How does a small protein grip a surface where greasy side chains sit among polar groups and loops? It has to cover the hydrophobic parts without stranding the groups that need hydrogen bonds. That is the problem posed by this site on the UPF0102 protein KGY41_08180 from Desulfovermiculus, and the binder here is a 117-residue nanobody.

The target sequence is: MVARHLRYGRFGEEMARAFLVSQGYEVVGLNWRCRYGELDLVCRTQQTVVFVEVKTRNTATLETPAEALTPRKQSKLIKSASLFLSQHKLWHVQSRFDLVSVYIQTHHCQVDHVPDAFSASHPVGRGHSHWQPW

The starting nanobody is: QVQLQESGGGLVQPGGSLRLSCAASGFTFSSYFMRWYRQAPGEEREFVAFIKHDGSDTNYADSVKGRFTISRDNGKNTLYLQMNSLKPEDTAVYFCVASYIFGRQSWGQGTQVTVSS

In silico complex, binder last:
């Protein structure tokens, strides 16, 4: 049997996957791991690779994108996504990062999708390390 | 903010050549991926070419491979597209496009290329 907390996480990811497929996204990566972290979902539209962070909640309290995606988390996601693009030779395809929040209620589930949840337009290594994506 | 201005378009005969330029300002050009897109009348925009921020990698649409060459000069904040062996189907408005990895795309105003006998 799966522990209750693991069931929430896996259920949330399955709900996010099903929602995105219903919206016309093709899932091309699931729980993709690398040395920098993990990408929850990687999707493709006709012209875009979409990296999706999934947050599962069992409360009605909404979390802002800034609260869900801290600068440290964003840095790890940028590095992981960059490695994905490099390994799959997809640099030429437009990329974006989305947030999907799944709110699990007693009798229903609500999915909130935030396209372009953050931008990597800020210079990497501003006063810190000079990390260069591939 | 991001400013992109294309130039070099015009009328050319089939088999001819043109060189497009895109002058960039208002951002750190060498930190951005650059692309060319084109759009013919009544058609969707079409990817043409991509160049990585440091110029180390490029990619082309199959329809232009071997005929078009994308390049950039990070010292002059300028993106180029050398177009050789032009065909009537290359007739379109050509757009310079800038983005960071996960940033929104910023588009220039476009320059018309017409290939006609």
């Amino acid at each position: 049997m799966v522990a209750r907390h693991l069931r929430y996480g896996r259920f949330g990811e399955e709900m996010a996957r099903a929602f995105l497929v219903s919206q016309g996204y093709e899932v091309v990566g699931l729980n993709w791991r690398c040395r920098y972290g993990e990408l929850d979902l990687v999707c493709r539209t006709q012209q875009t690779v979409v990296f999706v962070e999934v947050k599962t909640r069992n409360t009605a309290t909404l979390e802002t994108p800034a609260e869900a995606l801290t600068p440290r988390k964003q840095s790890k996601l940028i590095k992981s996504a960059s490695l994905f693009l490099s390994q799959h030779k997809l640099w030429h395809v437009q990329s974006r990062f989305d947030l999907v929040s799944v709110y699990i209620q007693t009798h229903h589930c609500q999915v909130d999708h935030v396209p372009d949840a953050f931008s990597a337009s800020h210079p990497v290594g501003r006063g810190h390390s000079h990390w260069q994506p591939w | 903010q991001v400013q992109l201005q294309e130039s070099g378009g015009g009328l050319v005969q089939p088999g001819g050549s043109l060189r497009l330029s895109c002058a960039a300002s208002g951002f750190t050009f060498s930190s951005y991926f650059m692309r060319w897109y084109r759009q013919a009348p009544g058609e969707e925009r079409e990817f043409v070419a991509f160049i990585k921020h440091d110029g180390s990698d490029t990619n082309y649409a199959d329809s232009v491979k071997g005929r078009f060459t994308i390049s950039r000069d990070n010292g002059k904040n300028t993106l180029y597209l050398q177009m050789n062996s032009l065909k009537p189907e290359d007739t379109a408005v050509y757009f310079c496009v800038a983005s960071y990895i996960f940033g929104r795309q910023s588009w220039g105003q476009g320059t018309q290329v017409t290939v006609s006998s």

Residues are numbered sequentially along each chain, with no antibody numbering scheme. All structures and effects described here are computed predictions, and none has been checked in an experiment.

At the start, the binder's Phe33, Phe50 and Lys52 gather around the target's Trp91. In the binder's CDR3 loop, Phe102 lies among the target's Phe51, Ile78, Ala81, Ser95, Phe97 and Ala120, while Arg104 forms a salt bridge with the target's Asp116. Each trial makes one mutation in the reference, meaning the best design so far.

After D54E in CDR2, the binder is predicted to show about the same affinity as the reference. Neither aspartate nor glutamate keeps a lasting contact with the target, so lengthening the side chain while preserving its charge seems to matter little. Asp54 stays.

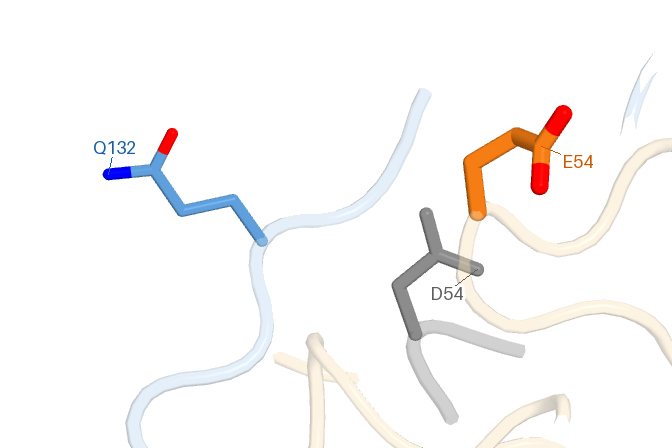
D54E near the target's Gln132, with the old side chain in gray, the new one in orange and target residues in blue. Each close-up shows one of several predicted models, with close polar atoms joined by dashes; the description keeps to bonds found in a majority of the models.

If F33E is tested, it should come out far behind the reference. The binder's Phe33, in CDR1, rests against the target's Trp91, and with glutamate there the complex cannot be placed reliably. A carboxylate is costly to strip of water and is probably a poor substitute for a ring beside tryptophan.

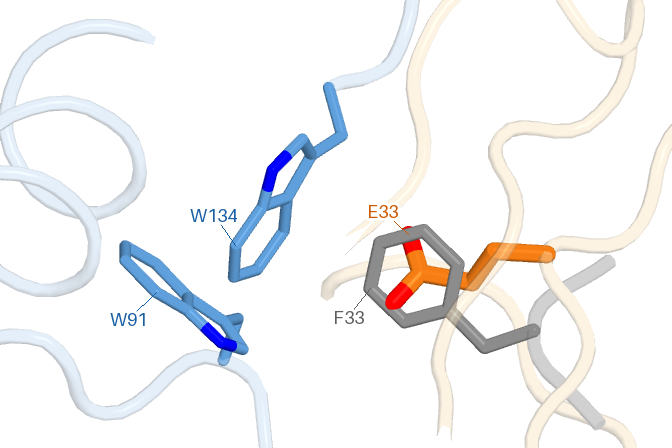
F33E with the target's Trp91 and Trp134.

When F33K is introduced into the reference, predicted binding declines sharply. The contact with the target's Trp91 again gives way to an uncertain pose. Lysine can interact well with aromatic rings, but since both charges fare badly, the likelier need is a broad nonpolar surface. Phe33 is kept.

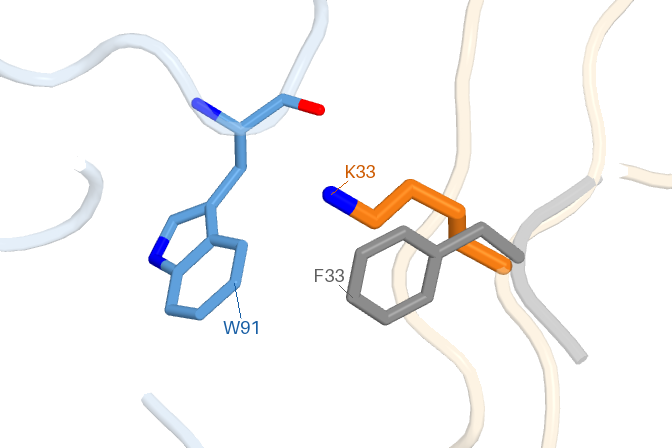
F33K, laid onto the earlier design's pose, beside the target's Trp91.

For this binder, F102W is expected to hinder binding. The binder's Phe102 occupies a largely hydrophobic pocket formed by target helix, strand and loop residues. The tryptophan variant has no dependable pose, so the cause is unclear, though its larger double ring may simply not fit.

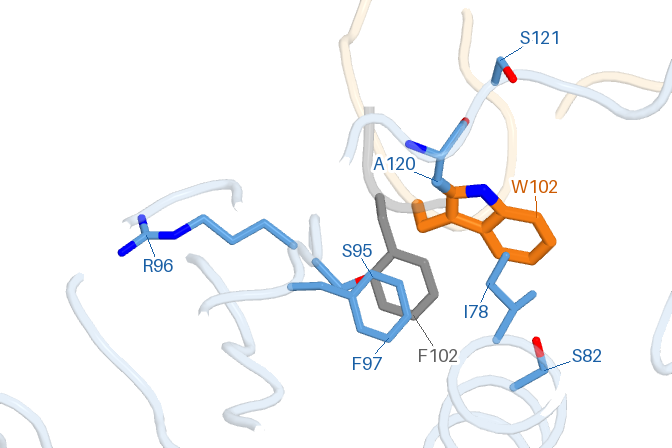
F102W amid target residues including Ile78, Ser82, Ser95, Phe97 and Ala120.

In this binder, Q105R reduces predicted binding. The binder's Gln105, in CDR3, lies against the target's Gln94 and hydrogen-bonds to it, whereas the arginine variant's placement is uncertain. A neutral amide may suit this partner better than a longer, charged group. The starting design remains the reference.

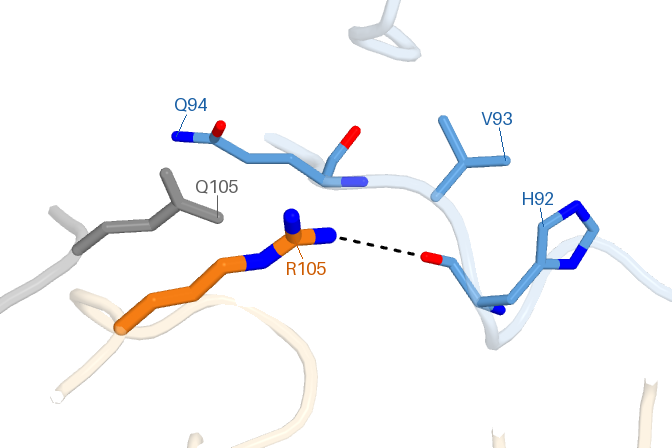
Q105R beside the target's His92, Val93 and Gln94.

After I101P in CDR3, the binder is predicted to show a large gain in affinity over the reference. Isoleucine touches the target's Leu85 and Pro133, while proline sits against the target's Trp134. The binder's neighboring Phe102 gives up the target's Phe51 but gains Trp91 and a backbone-to-backbone hydrogen bond with Ala120. The binder's Ser31 also picks up a hydrogen bond to the target's His122.

Proline stacks well on aromatic rings and restricts its own backbone, so it plausibly both supplies a contact and holds CDR3 in a useful shape. This design becomes the reference.

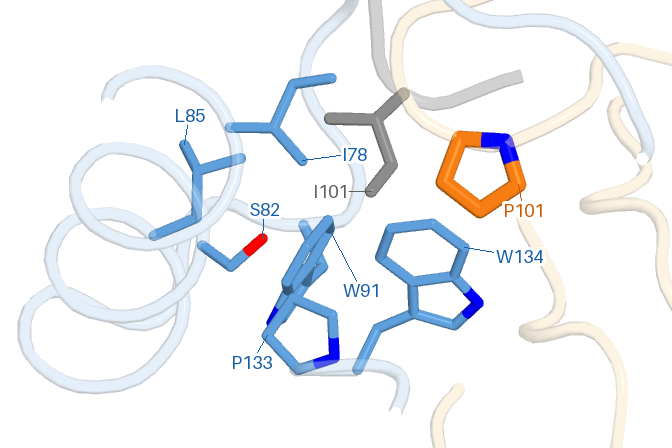
I101P with target residues including Leu85, Trp91, Pro133 and Trp134.

If P101S is tested, it should come out well behind the new reference. Proline's contact with the target's Trp134 is replaced by a complex with no trustworthy arrangement. Serine is small, polar and more flexible, so it probably gives up both the nonpolar surface and the backbone restraint.

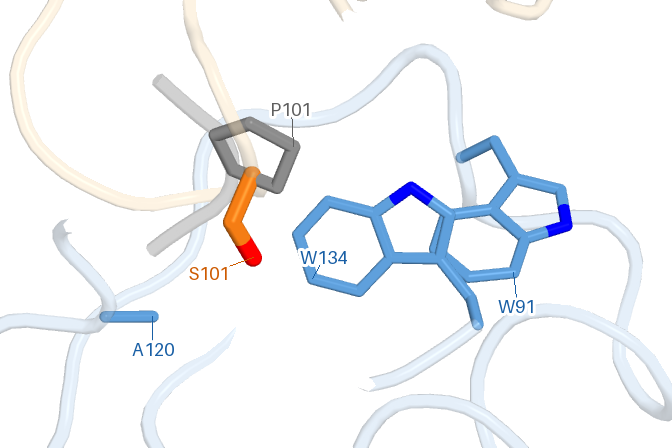
P101S with the target's Trp91, Ala120 and Trp134.

When F102Y is introduced, modelled binding drops steeply. Tyrosine keeps much of the pocket and adds hydrogen bonding to the side chain and backbone of the target's Ser82, while the binder's Pro101 gains contacts with the target's Trp91, Gln94 and Ser95. However, residue 102 loses the target's Trp91 and its backbone bond with Ala120, and the binder's Ser31 loses its bond to the target's His122.

Accommodating the hydroxyl may shift the whole loop, at a cost the new hydrogen bonds do not repay. As with tryptophan, a larger side chain does worse, and Phe102 stays.

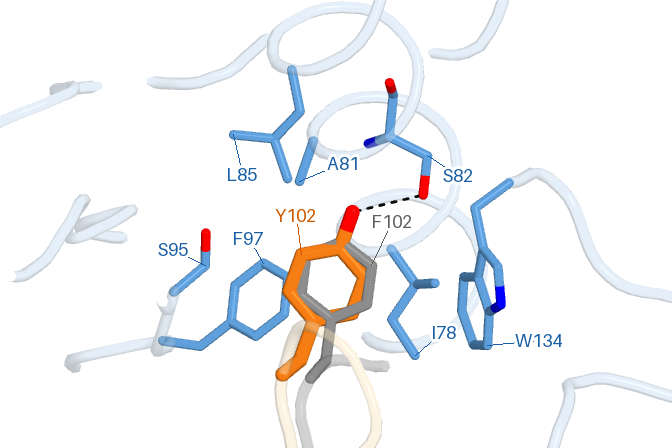
F102Y among target residues including Ile78, Ser82, Leu85, Phe97 and Trp134.

For this binder, P101R is predicted to hinder binding severely. Where proline meets the target's Trp134, arginine leaves the pose unresolved. It has plenty of surface to offer, but a long, flexible, charged side chain presumably cannot reproduce the fit of a compact ring.

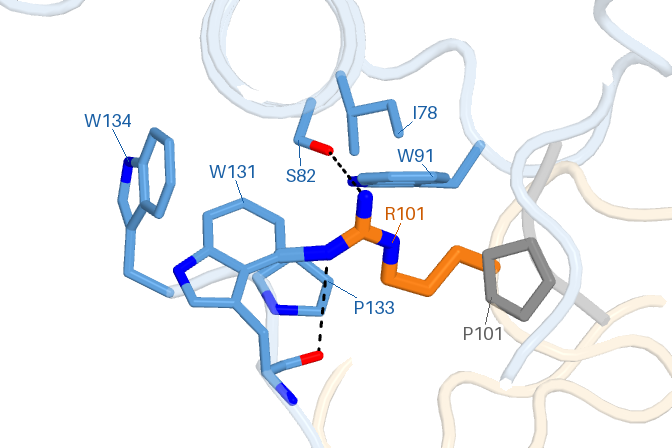
P101R with target residues including Trp91, Trp131, Pro133 and Trp134.

In this binder, Y32R greatly reduces expected binding. The binder's Tyr32, in CDR1, only grazes the target's His122, yet the arginine variant has no reliable pose. So light a contact does not explain the loss, and the tyrosine may also support the binder's own loops. It is retained.

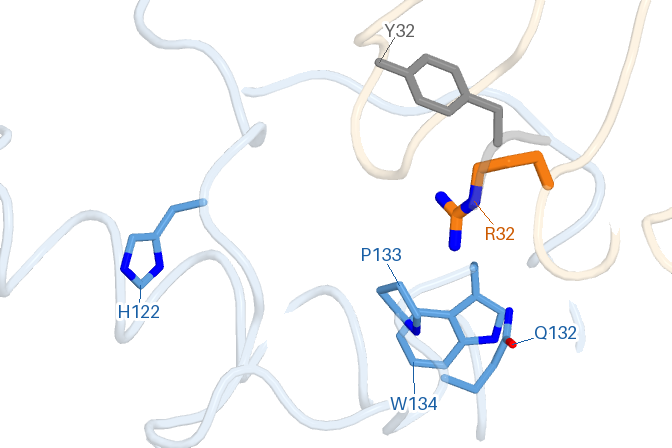
Y32R near the target's His122, Gln132, Pro133 and Trp134.

After G103L in CDR3, the binder is predicted to show a large loss in affinity relative to the reference. Glycine just brushes the target's Gln94, Ser119 and Ala120, whereas leucine lies along the target loop from Ala120 to Pro123. The binder's Tyr32 and Phe102 gain contacts too, but its Ser31, His53 and Tyr100 lose theirs with the target's His122, Trp134 and Ala120, respectively. The added bulk seems to displace its neighbors, so the glycine stays.

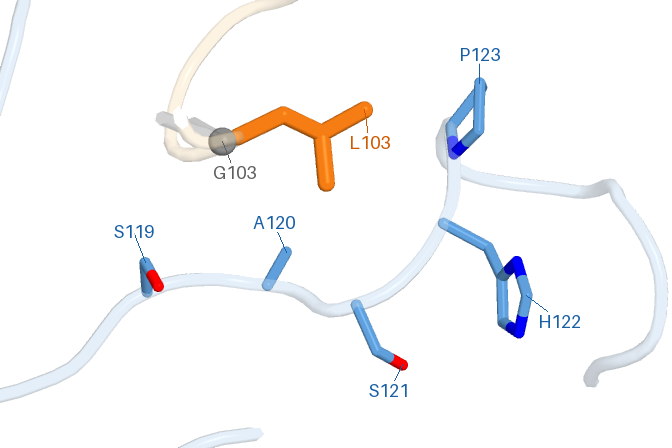
G103L along the target's Ser119, Ala120, Ser121, His122 and Pro123.

If Q105R is tested again, now with Pro101 in place, it should come out behind the reference. This time arginine reproduces glutamine's hydrogen bond and close contact with the target's Gln94, so the contacts do not account for the difference. Both backgrounds are consistent with a preference for the shorter, neutral side chain.

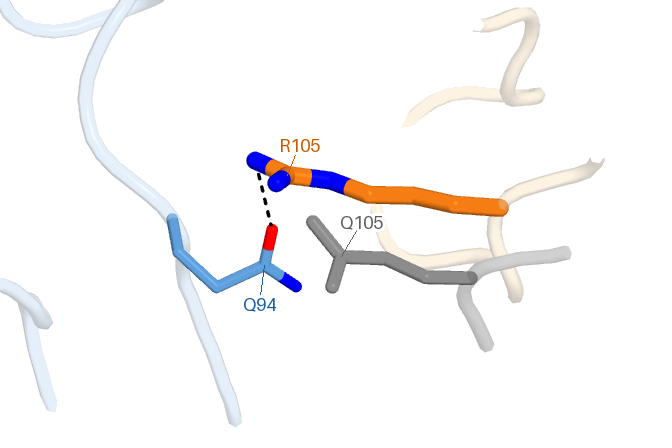
Q105R beside the target's Gln94.

When S99Q is introduced into CDR3, predicted binding improves. Serine has no persistent partner on the target, while glutamine forms a hydrogen bond with the target's Gln94. The binder's Phe102 loses its contact with the target's Ser95, apparently an affordable price. Glutamine's extra length probably lets it bridge a gap that serine cannot. The design carrying I101P and S99Q is now the reference.

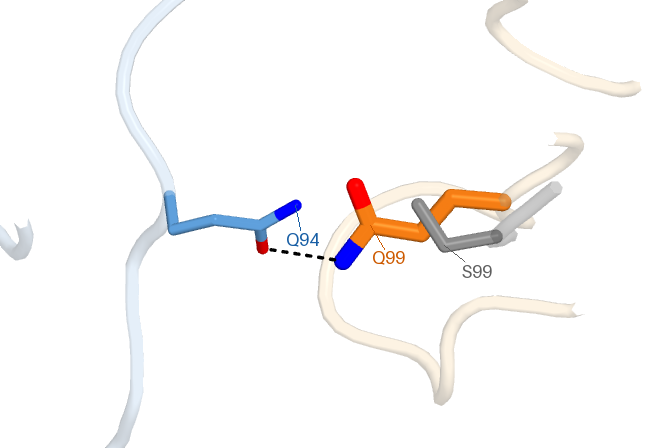
S99Q beside the target's Gln94.

For this binder, F50I in CDR2 is expected to hinder binding. Isoleucine touches the target's Trp91 and His92 just as phenylalanine does, but the surroundings change. The binder's Arg35 trades its hydrogen bonds to the backbone of those residues for one to the target's Gln94. The binder's Ser31 switches from the target's His122 to Gln132, and its Lys52 meets the target's Trp91. The flat ring may seat this target loop in a way a branched chain cannot, and Phe50 is kept.

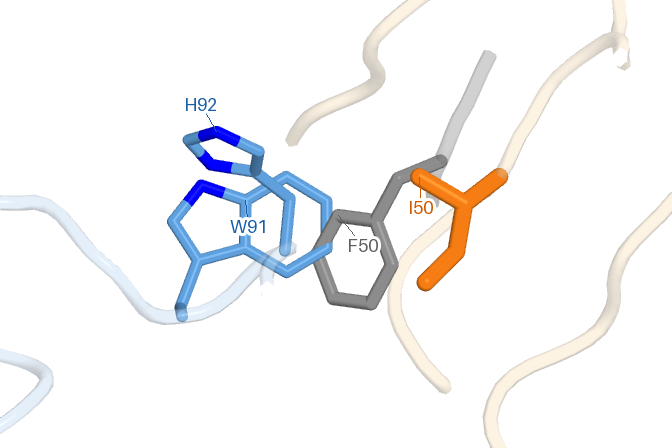
F50I with the target's Trp91 and His92.

In this binder, P101A markedly reduces predicted binding. Alanine still touches the target's Trp134, and the binder's Phe102 gains side-chain contacts with the target's Ser95 and Ala120. Yet the backbone bond between Phe102 and Ala120 disappears, and the binder's Tyr32 and Tyr100 lose the target's His122 and Ala120, respectively. Touching Trp134 is evidently not enough. Together with the isoleucine, serine and arginine results, this suggests that proline matters largely by shaping the loop.

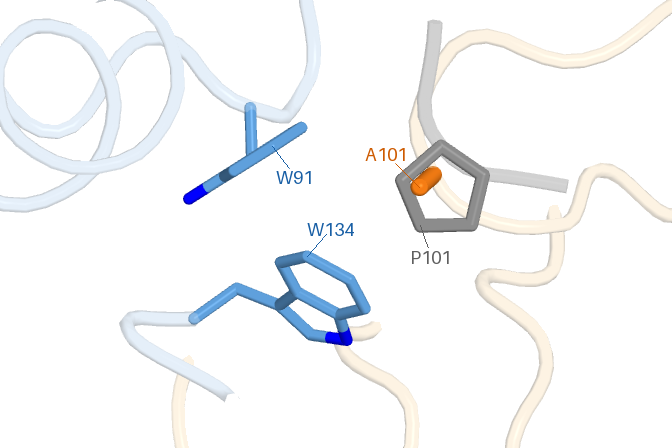
P101A with the target's Trp91 and Trp134.

After H53F in CDR2, the binder is predicted to show much lower affinity than the reference. Both rings lie against the target's Trp134, but with phenylalanine the binder's Phe33 loses that tryptophan, and its Arg35 loses the bond to the backbone of the target's Trp91. The smaller, polar histidine may leave its neighbors better placed, though these modest changes only partly explain so large a drop. His53 stays.

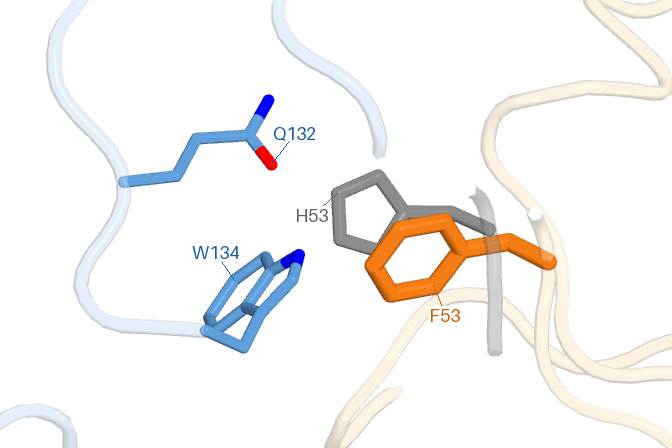
H53F with the target's Gln132 and Trp134.

If Y100R is tested, it should come out far behind the reference. The binder's Tyr100, in CDR3, spans the target's Ala120, Ser121, His122 and Trp134, while arginine reaches only Pro123. The binder's Ser31 and Tyr32 lose the target's His122, and its Phe102 loses the target's Trp134. New contacts from the binder's Lys52 and Pro101 to the target's tryptophans do not appear to compensate. The tyrosine ring probably ties these parts of the site together, and it is retained.

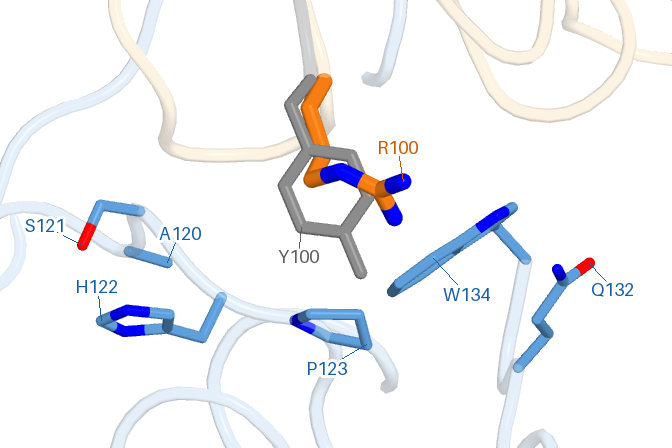
Y100R with target residues including Ala120, His122, Pro123 and Trp134.

The best design overall carries I101P and S99Q. It is predicted to bind far better than the starting nanobody, and its interface is modelled with confidence.

Its sequence is: QVQLQESGGGLVQPGGSLRLSCAASGFTFSSYFMRWYRQAPGEEREFVAFIKHDGSDTNYADSVKGRFTISRDNGKNTLYLQMNSLKPEDTAVYFCVAQYPFGRQSWGQGTQVTVSS

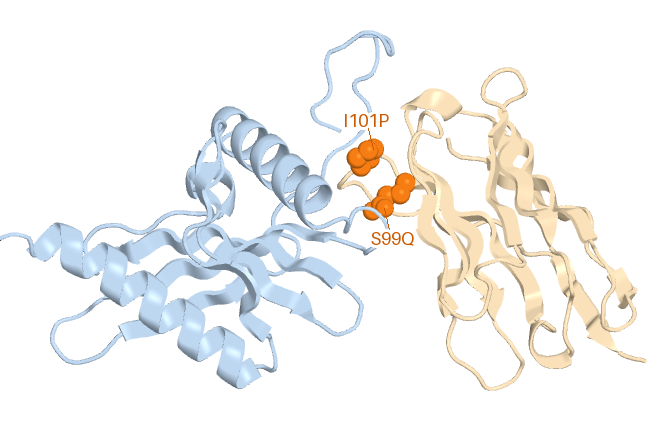
The whole final complex, with the target in pale blue, the binder in pale orange and the side chains that differ from the start as orange spheres.

For this target, the predictions favor a binder built around a closely fitted CDR3. Phe102 fills the pocket lined by the target's Ile78, Ala81, Ser82, Leu85, Trp91, Phe97 and Trp134, and bonds through its backbone to Ala120. Beside it, the binder does best with a rigid proline at 101, a tyrosine at 100 to cover the target's Ala120 to His122, and a glycine at 103. Neutral glutamines at binder positions 99 and 105 suit the target's Gln94.

Outside CDR3, the predictions favor rings: the binder's Phe33 and Phe50 against the target's Trp91, His53 against Trp134, and Tyr32 near His122. The binder's Ser31, Arg35 and Arg104 supply polar links to the target's His122, the Trp91 and His92 backbone, and Asp116, respectively, although none is tested by mutation. Binder position 54 accepts either acidic residue.

The changes to avoid, by these predictions, are replacing the rings at 32, 33, 100 or 101 with charged side chains, enlarging 102 or 103, and assuming that one ring or hydrophobic residue can stand in for another. A new contact is favored when it leaves the surrounding fit largely intact, especially the links to the backbone of the target's loops.